Designing a minibinder against a pyridoxamine 5'-phosphate oxidase family protein

The site posed a problem of mixed chemistry: aromatic and aliphatic side chains lay among glutamates on a helix, beside loops rich in hydroxyls, charges and backbone groups. A binder had to cover the greasy parts without stranding the polar ones. The target was a pyridoxamine 5'-phosphate oxidase family protein from a Deltaproteobacteria bacterium, and the binder had 73 residues, forming two helices joined by a loop.

Target: MPYIFHLLLVKSQLLINLFQQGGKIMAKLTQQIKDLIETNRIAYVATVDQNSAPNVSPKSTFSIIDDETFIFAEIMSTRTRENLLRNPKIAIYFYSPERNLGCQIKGEAEMLNSGELYEEMCEALKYFDRKANYVVKVKVKEVYPWPPR

Starting binder: MTREERKRAIRERLRAVRKALRKLGKALKKYRKANGLPPAAEVDPENGHPTEADILGRIAFEPLRELRLELKQ

Structures and outcomes were both computed: a prediction, not an assay, decided each verdict. Each mutant was made from and compared with the reference, the best design so far. Below, substituted residues are the binder's, and the partners they touched are the target's.

1. The substitution was proline 45 to aspartate, in the loop, where proline had rested against Ile75 and Met76. Honestly, the mutant looked like an improvement in predicted binding, and it became the reference. Aspartate kept those contacts and added hydrogen bonds to Ser77 and the Ile75 to Ser77 backbone, while its own backbone bonded to Ser57, Lys59 and Ser77. A small polar residue with the backbone NH that proline lacks probably suited this loop, despite the target's nearby Glu74.

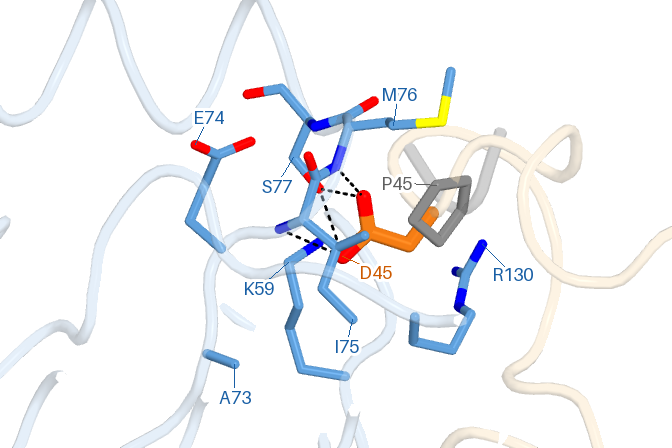
Proline 45 (gray) to aspartate (orange), with target residues in blue, including Lys59, Ile75, Met76 and Ser77. Each close-up shows one of several predicted models, with close polar atoms joined by dashes; only those that persist from model to model count as bonds in the text.

2. Glycine 25 to arginine came with glutamate 46 to proline. Glycine had grazed Tyr127 and Phe128; glutamate had hydrogen-bonded to Asn55, Ser57, Thr80 and the Thr78 to Thr80 backbone. Predicted affinity probably sank below the reference. Arg25 formed a salt bridge with Asp129 and met Tyr127, but Pro46 held no lasting contact. Losing the glutamate's network was a likely cost, though arginine may have contributed.

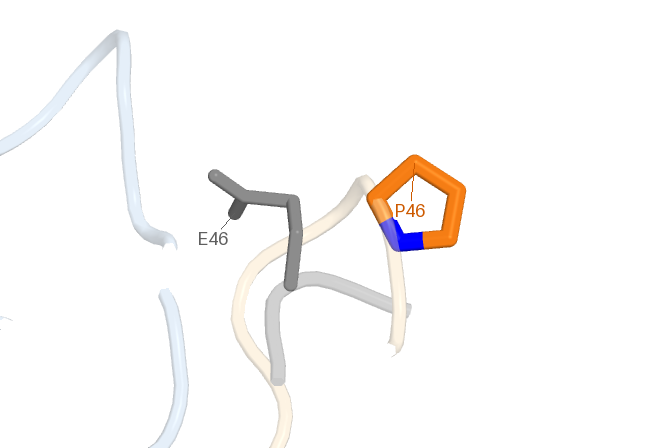
Glutamate 46 to proline, with the old binder laid onto the new pose and no target residue near enough to draw.

3. Alanine 40 to lysine was paired with leucine 64 to glutamine. The alanine's backbone had bonded to Arg130, and leucine had lain against Glu123 and Ala124. Set against the reference, modelled binding was judged far worse. Lys40 kept the backbone bond, whereas Gln64 only brushed the target helix. Lost hydrophobic packing or a positive charge beside Arg130 could have been responsible.

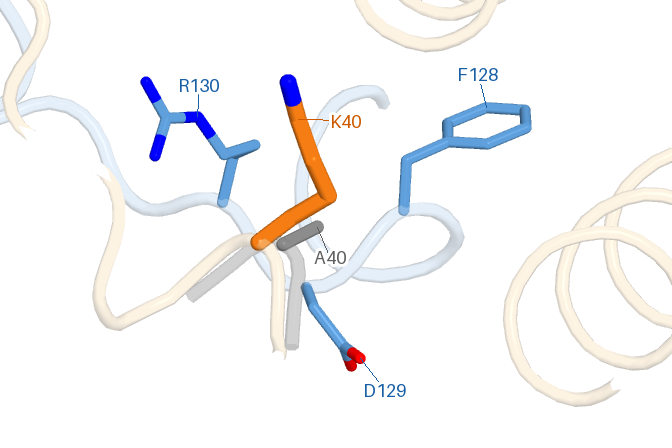
Alanine 40 to lysine, with target Phe128, Asp129 and Arg130.

4. This mutant combined aspartate 45 to tyrosine with arginine 58 to asparagine. Aspartate had bonded to the loop around Ser77, and arginine to the backbone of Glu38 and Asn40. The prediction looked like a large step backward. Both new residues bonded around Ser60 instead. Tyrosine was perhaps too bulky for the aspartate's place, and asparagine too short to reach the arginine's backbone partners.

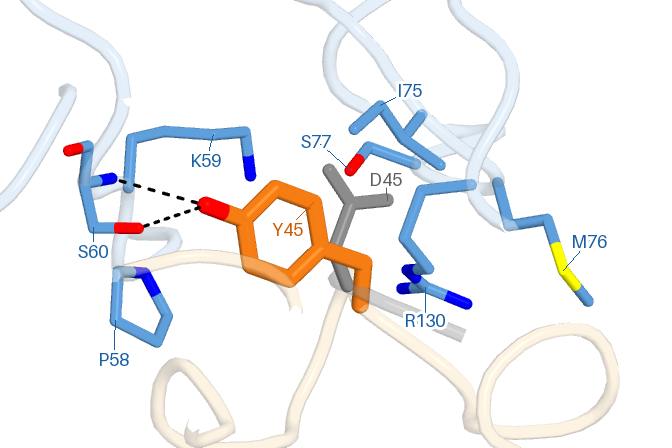
Aspartate 45 to tyrosine, with target Lys59, Ser60, Ile75 and Ser77.

5. Glutamate 46 to arginine accompanied alanine 60 to leucine. Glutamate had bonded around Ser57 and Thr80, and alanine had touched Ala124. Computed affinity probably fell far below the reference. Arg46 merely skimmed Met76, and Leu60 met Phe128. Backbone NH groups that welcome a carboxylate would suit arginine poorly, although crowding by leucine could also have mattered.

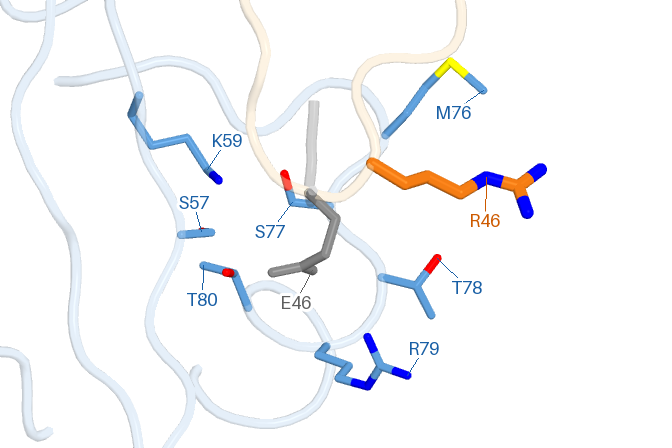
Glutamate 46 to arginine, with target Ser57, Thr78, Arg79 and Thr80.

6. Alanine 41 to serine altered a loop residue whose backbone had paired with that of Asp129. Compared with the reference, predicted binding was judged equivalent. Serine kept that hydrogen bond and added some contact with Asp129, suggesting that the main chain did the work here.

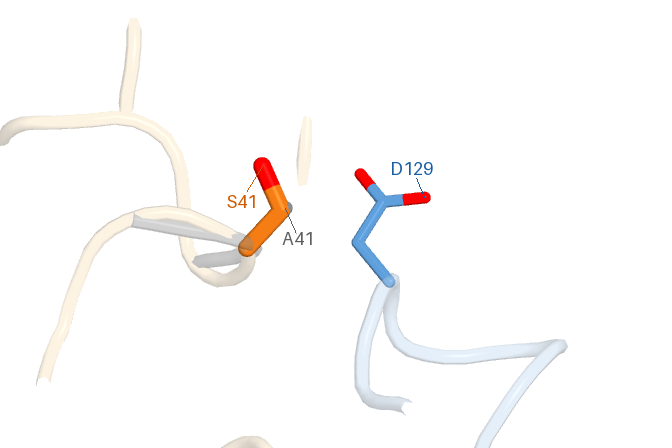
Alanine 41 to serine, with target Asp129.

7. Lysine 29 to aspartate was joined by proline 50 to leucine. Lysine had formed a salt bridge with Asp129; proline had sat against Ile42, Lys59 and Ser60. Honestly, the prediction looked like a wash. Asp29 found no stable partner, and Leu50 leaned on Arg130. Neither original contact seemed essential, though opposing effects could have cancelled.

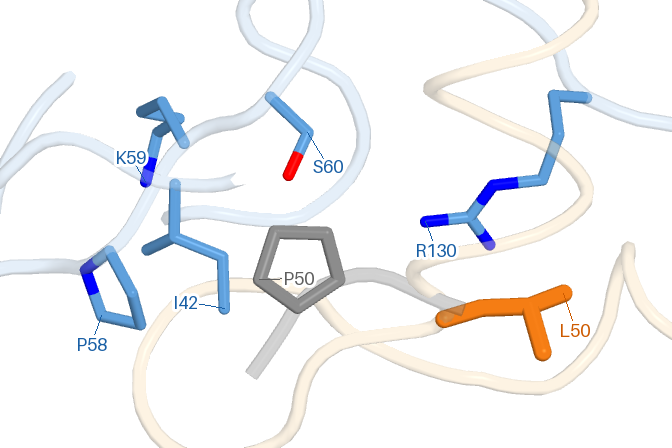
Proline 50 to leucine, with target Ile42, Lys59, Ser60 and Arg130.

8. Leucine 56 to proline and lysine 72 to arginine changed second-helix residues that had contacted Phe128 and Glu116, respectively. Expected affinity probably stayed level with the reference. Proline still touched Phe128, and arginine preserved the salt bridge. Proline often disrupts helices, but may have been tolerated so near the start of this one.

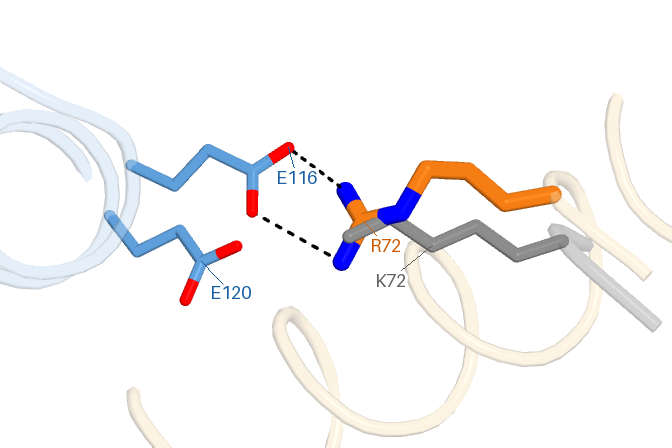
Lysine 72 to arginine, with target Glu116 and Glu120.

9. Glycine 25 to isoleucine fell in the first helix, where glycine had scarcely reached Tyr127 and Phe128. Weighed against the reference, computed binding was judged far worse. Isoleucine contacted both rings, but the binder's Ala60 lost contact with Ala124. The branched side chain may have wedged the helices away from the target, implying that there was little room here.

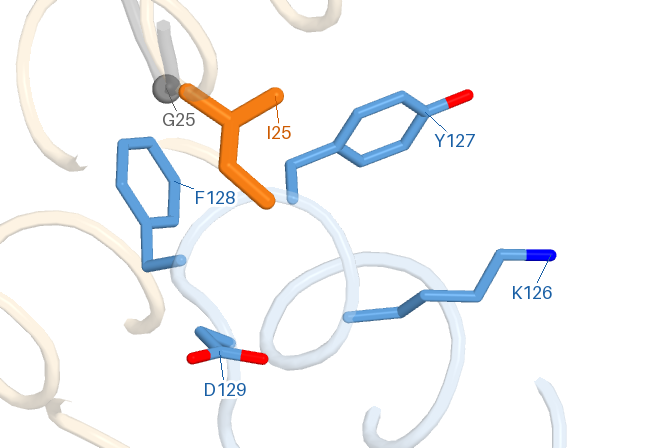
Glycine 25 to isoleucine, with target Tyr127 and Phe128.

10. Isoleucine 59 to valine shortened a second-helix residue that had no regular target partner. In predicted binding, the mutant looked like a draw. Valine made no lasting contact either, so the missing carbon presumably mattered little to the interface.

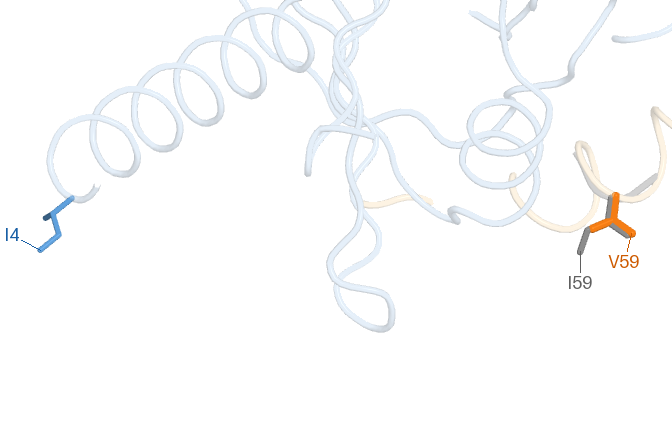
Isoleucine 59 to valine, with target Ile4.

11. Isoleucine 55 to phenylalanine came with glycine 57 to alanine. Isoleucine had lightly touched Arg41 and Ser60, and glycine had grazed Ala124, Leu125 and Phe128. Modelled affinity probably remained level with the reference. Phe55 settled against Arg41 and Ala57 against Leu125, while the binder's Ala60 left Ala124. Gains and losses in packing may have balanced.

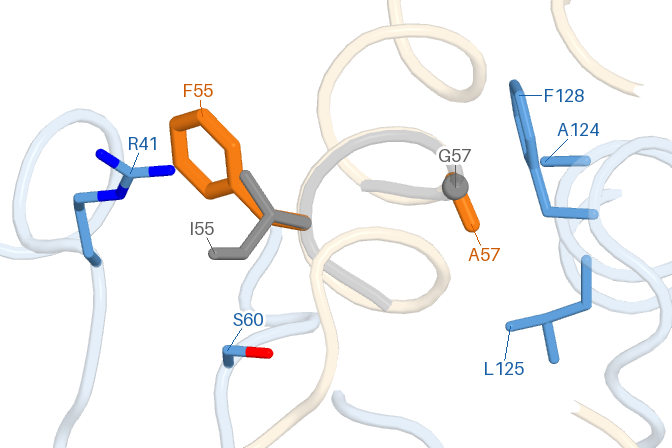
Glycine 57 to alanine and isoleucine 55 to phenylalanine, with target Arg41, Ala124, Leu125 and Phe128.

12. Alanine 41 to glutamine changed the residue paired with the Asp129 backbone. Its predicted binding was judged equivalent to that of the reference. Glutamine retained the bond and lay against Asp129, as serine had, again suggesting a permissive side-chain position.

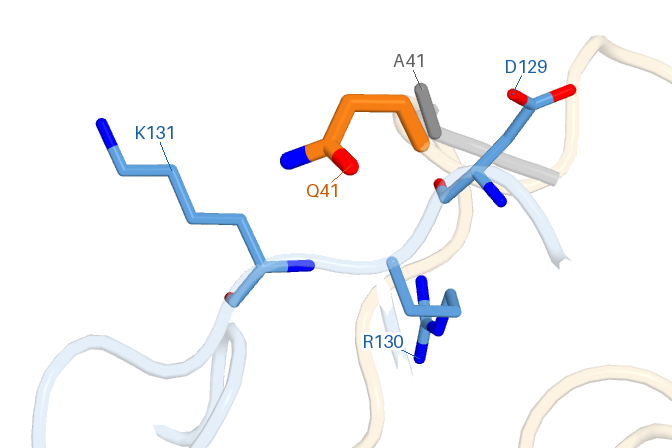
Alanine 41 to glutamine, with target Asp129, Arg130 and Lys131.

13. Aspartate 44 to tyrosine was combined with alanine 60 to valine. The old residues had rested on Met76 and Ala124, respectively. Honestly, the prediction looked like a big step backward. The mutant could not be placed reliably on the target, so contacts could not explain the result or separate the two substitutions.

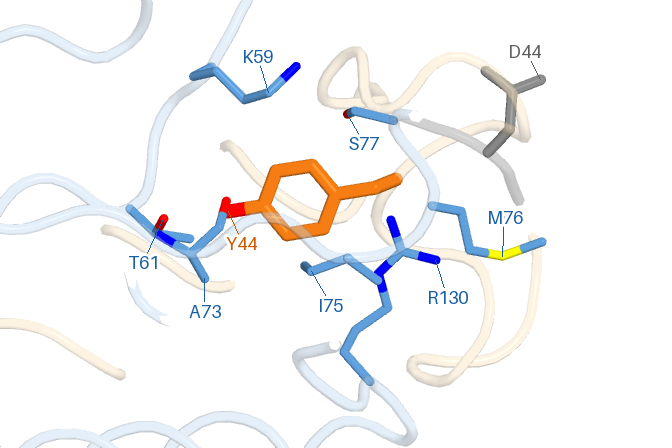
Aspartate 44 to tyrosine, with the mutant laid onto the earlier design's pose beside target Ile75, Met76 and Ser77.

14. Isoleucine 59 to leucine moved the branch point of a side chain that had lacked a steady partner. Computed affinity probably held level with the reference. Leucine likewise stayed clear of the target, consistent with a position outside the working interface.

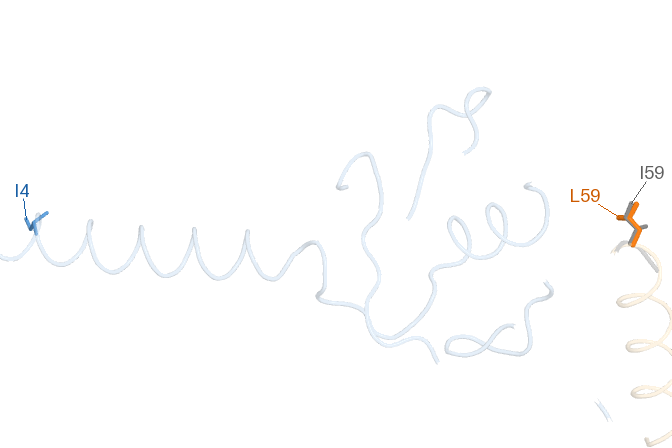
Isoleucine 59 to leucine, with target Ile4.

15. Aspartate 45 to serine accompanied isoleucine 59 to glutamate. Aspartate had bonded to Ser57, Lys59 and the stretch from Ile75 to Ser77; isoleucine had held no stable contact. Beside the reference, modelled binding was judged equivalent. Ser45 kept backbone bonds to Ser57 and Lys59 and bonded to Arg130 and the Met76 backbone, while Glu59 stayed free. Small size and hydrogen bonding seemed to matter more than charge at position 45.

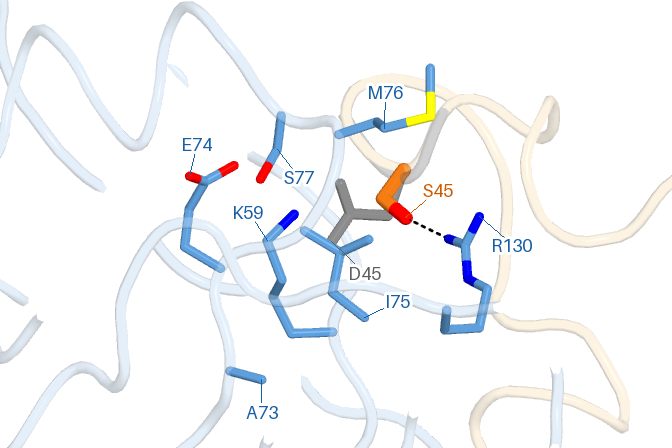
Aspartate 45 to serine, with target Lys59, Met76, Ser77 and Arg130.

16. Lysine 29 to arginine and arginine 65 to methionine replaced the salt-bridge partners of Asp129 and Glu120, respectively. The mutant looked like a wash in predicted binding. Arg29 kept its bridge, and Met65 lay along Leu117 and Glu120. Nonpolar contact may have made up for the lost charge pair.

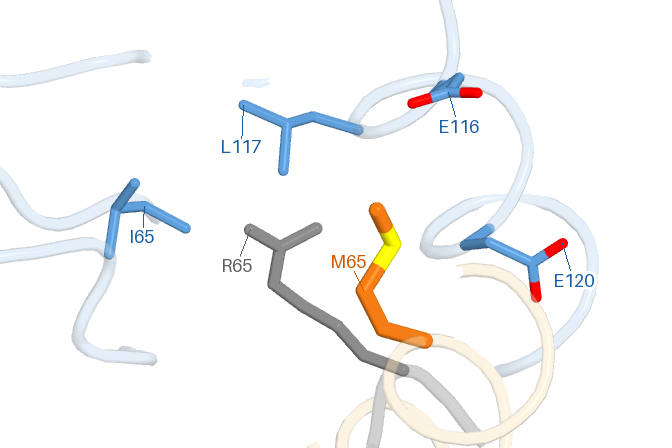
Arginine 65 to methionine, with target Ile65, Glu116, Leu117 and Glu120.

17. Leucine 21 to valine trimmed a first-helix residue that had pressed against Tyr127 and Phe128. Expected affinity probably matched the reference. Valine still reached both rings, although the binder's Arg18, Leu28 and Ala60 lost some packing. A smaller hydrophobic residue apparently sufficed.

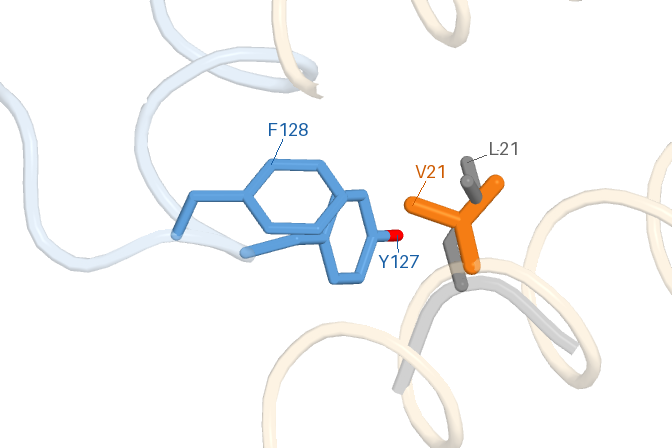
Leucine 21 to valine, with target Tyr127 and Phe128.

18. Histidine 49 to glycine was paired with glycine 57 to alanine. The loop histidine had touched Ile42 and Pro58 and hydrogen-bonded to Tyr44; glycine had skimmed Ala124, Leu125 and Phe128. Against the reference, predicted binding was judged better, and both substitutions were kept. Gly49 only brushed Arg130, Ala57 met Leu125, and the binder's Asp45 gained a salt bridge with Lys59. The latter two contacts had also appeared in mutant 11 without benefit, so a more flexible loop may have helped, but neither substitution was tested alone.

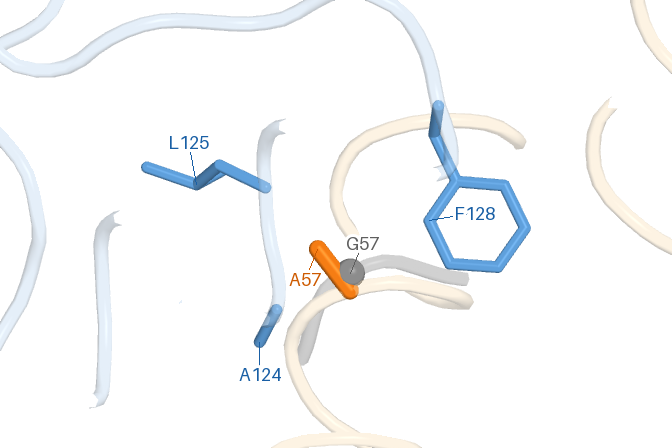
Glycine 57 to alanine, with target Ala124, Leu125 and Phe128.

The best design carried proline 45 to aspartate, histidine 49 to glycine and glycine 57 to alanine. It was predicted to bind far better than the start, with a confidently modelled interface.

Final binder: MTREERKRAIRERLRAVRKALRKLGKALKKYRKANGLPPAAEVDDENGGPTEADILARIAFEPLRELRLELKQ

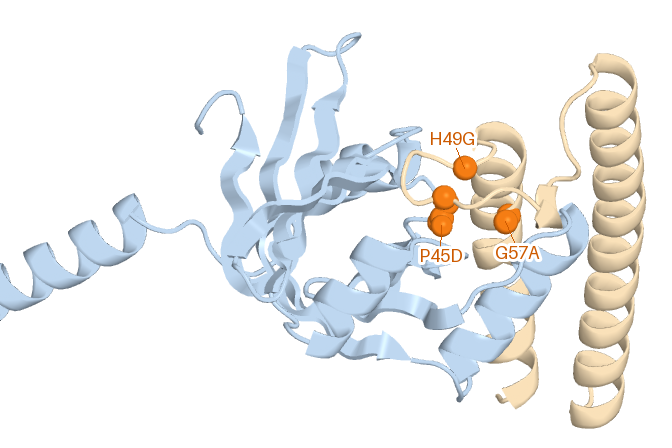
The final complex, with the target pale blue, the binder pale orange and side chains that differ from the start as orange spheres.

The predictions favored a binder whose loop hydrogen-bonded to the target's loops, with a small polar residue, aspartate or serine, at position 45 and glutamate at 46. Glycine at 49 was favored together with alanine at 57. On the helices, the binder's Leu21, Leu24, Leu28 and Leu56 covered the target's Tyr127 and Phe128 patch, and its Phe61 and Leu64 supplied further hydrophobic contact. The binder's Arg58 reached the target backbone around Glu38, and its Asp54 paired with Arg130. Several of these residues were never varied, so their importance was inferred from structure alone.

Binder positions 41 and 59 accepted every replacement tried, and the salt bridges from 29 and 65 appeared dispensable. The clearest thing to avoid was bulk at 25. On the evidence of paired substitutions only, the predictions also disfavored proline or arginine at 46, tyrosine at 44 or 45, lysine at 40, asparagine at 58, glutamine at 64, and enlarging the alanine at 60.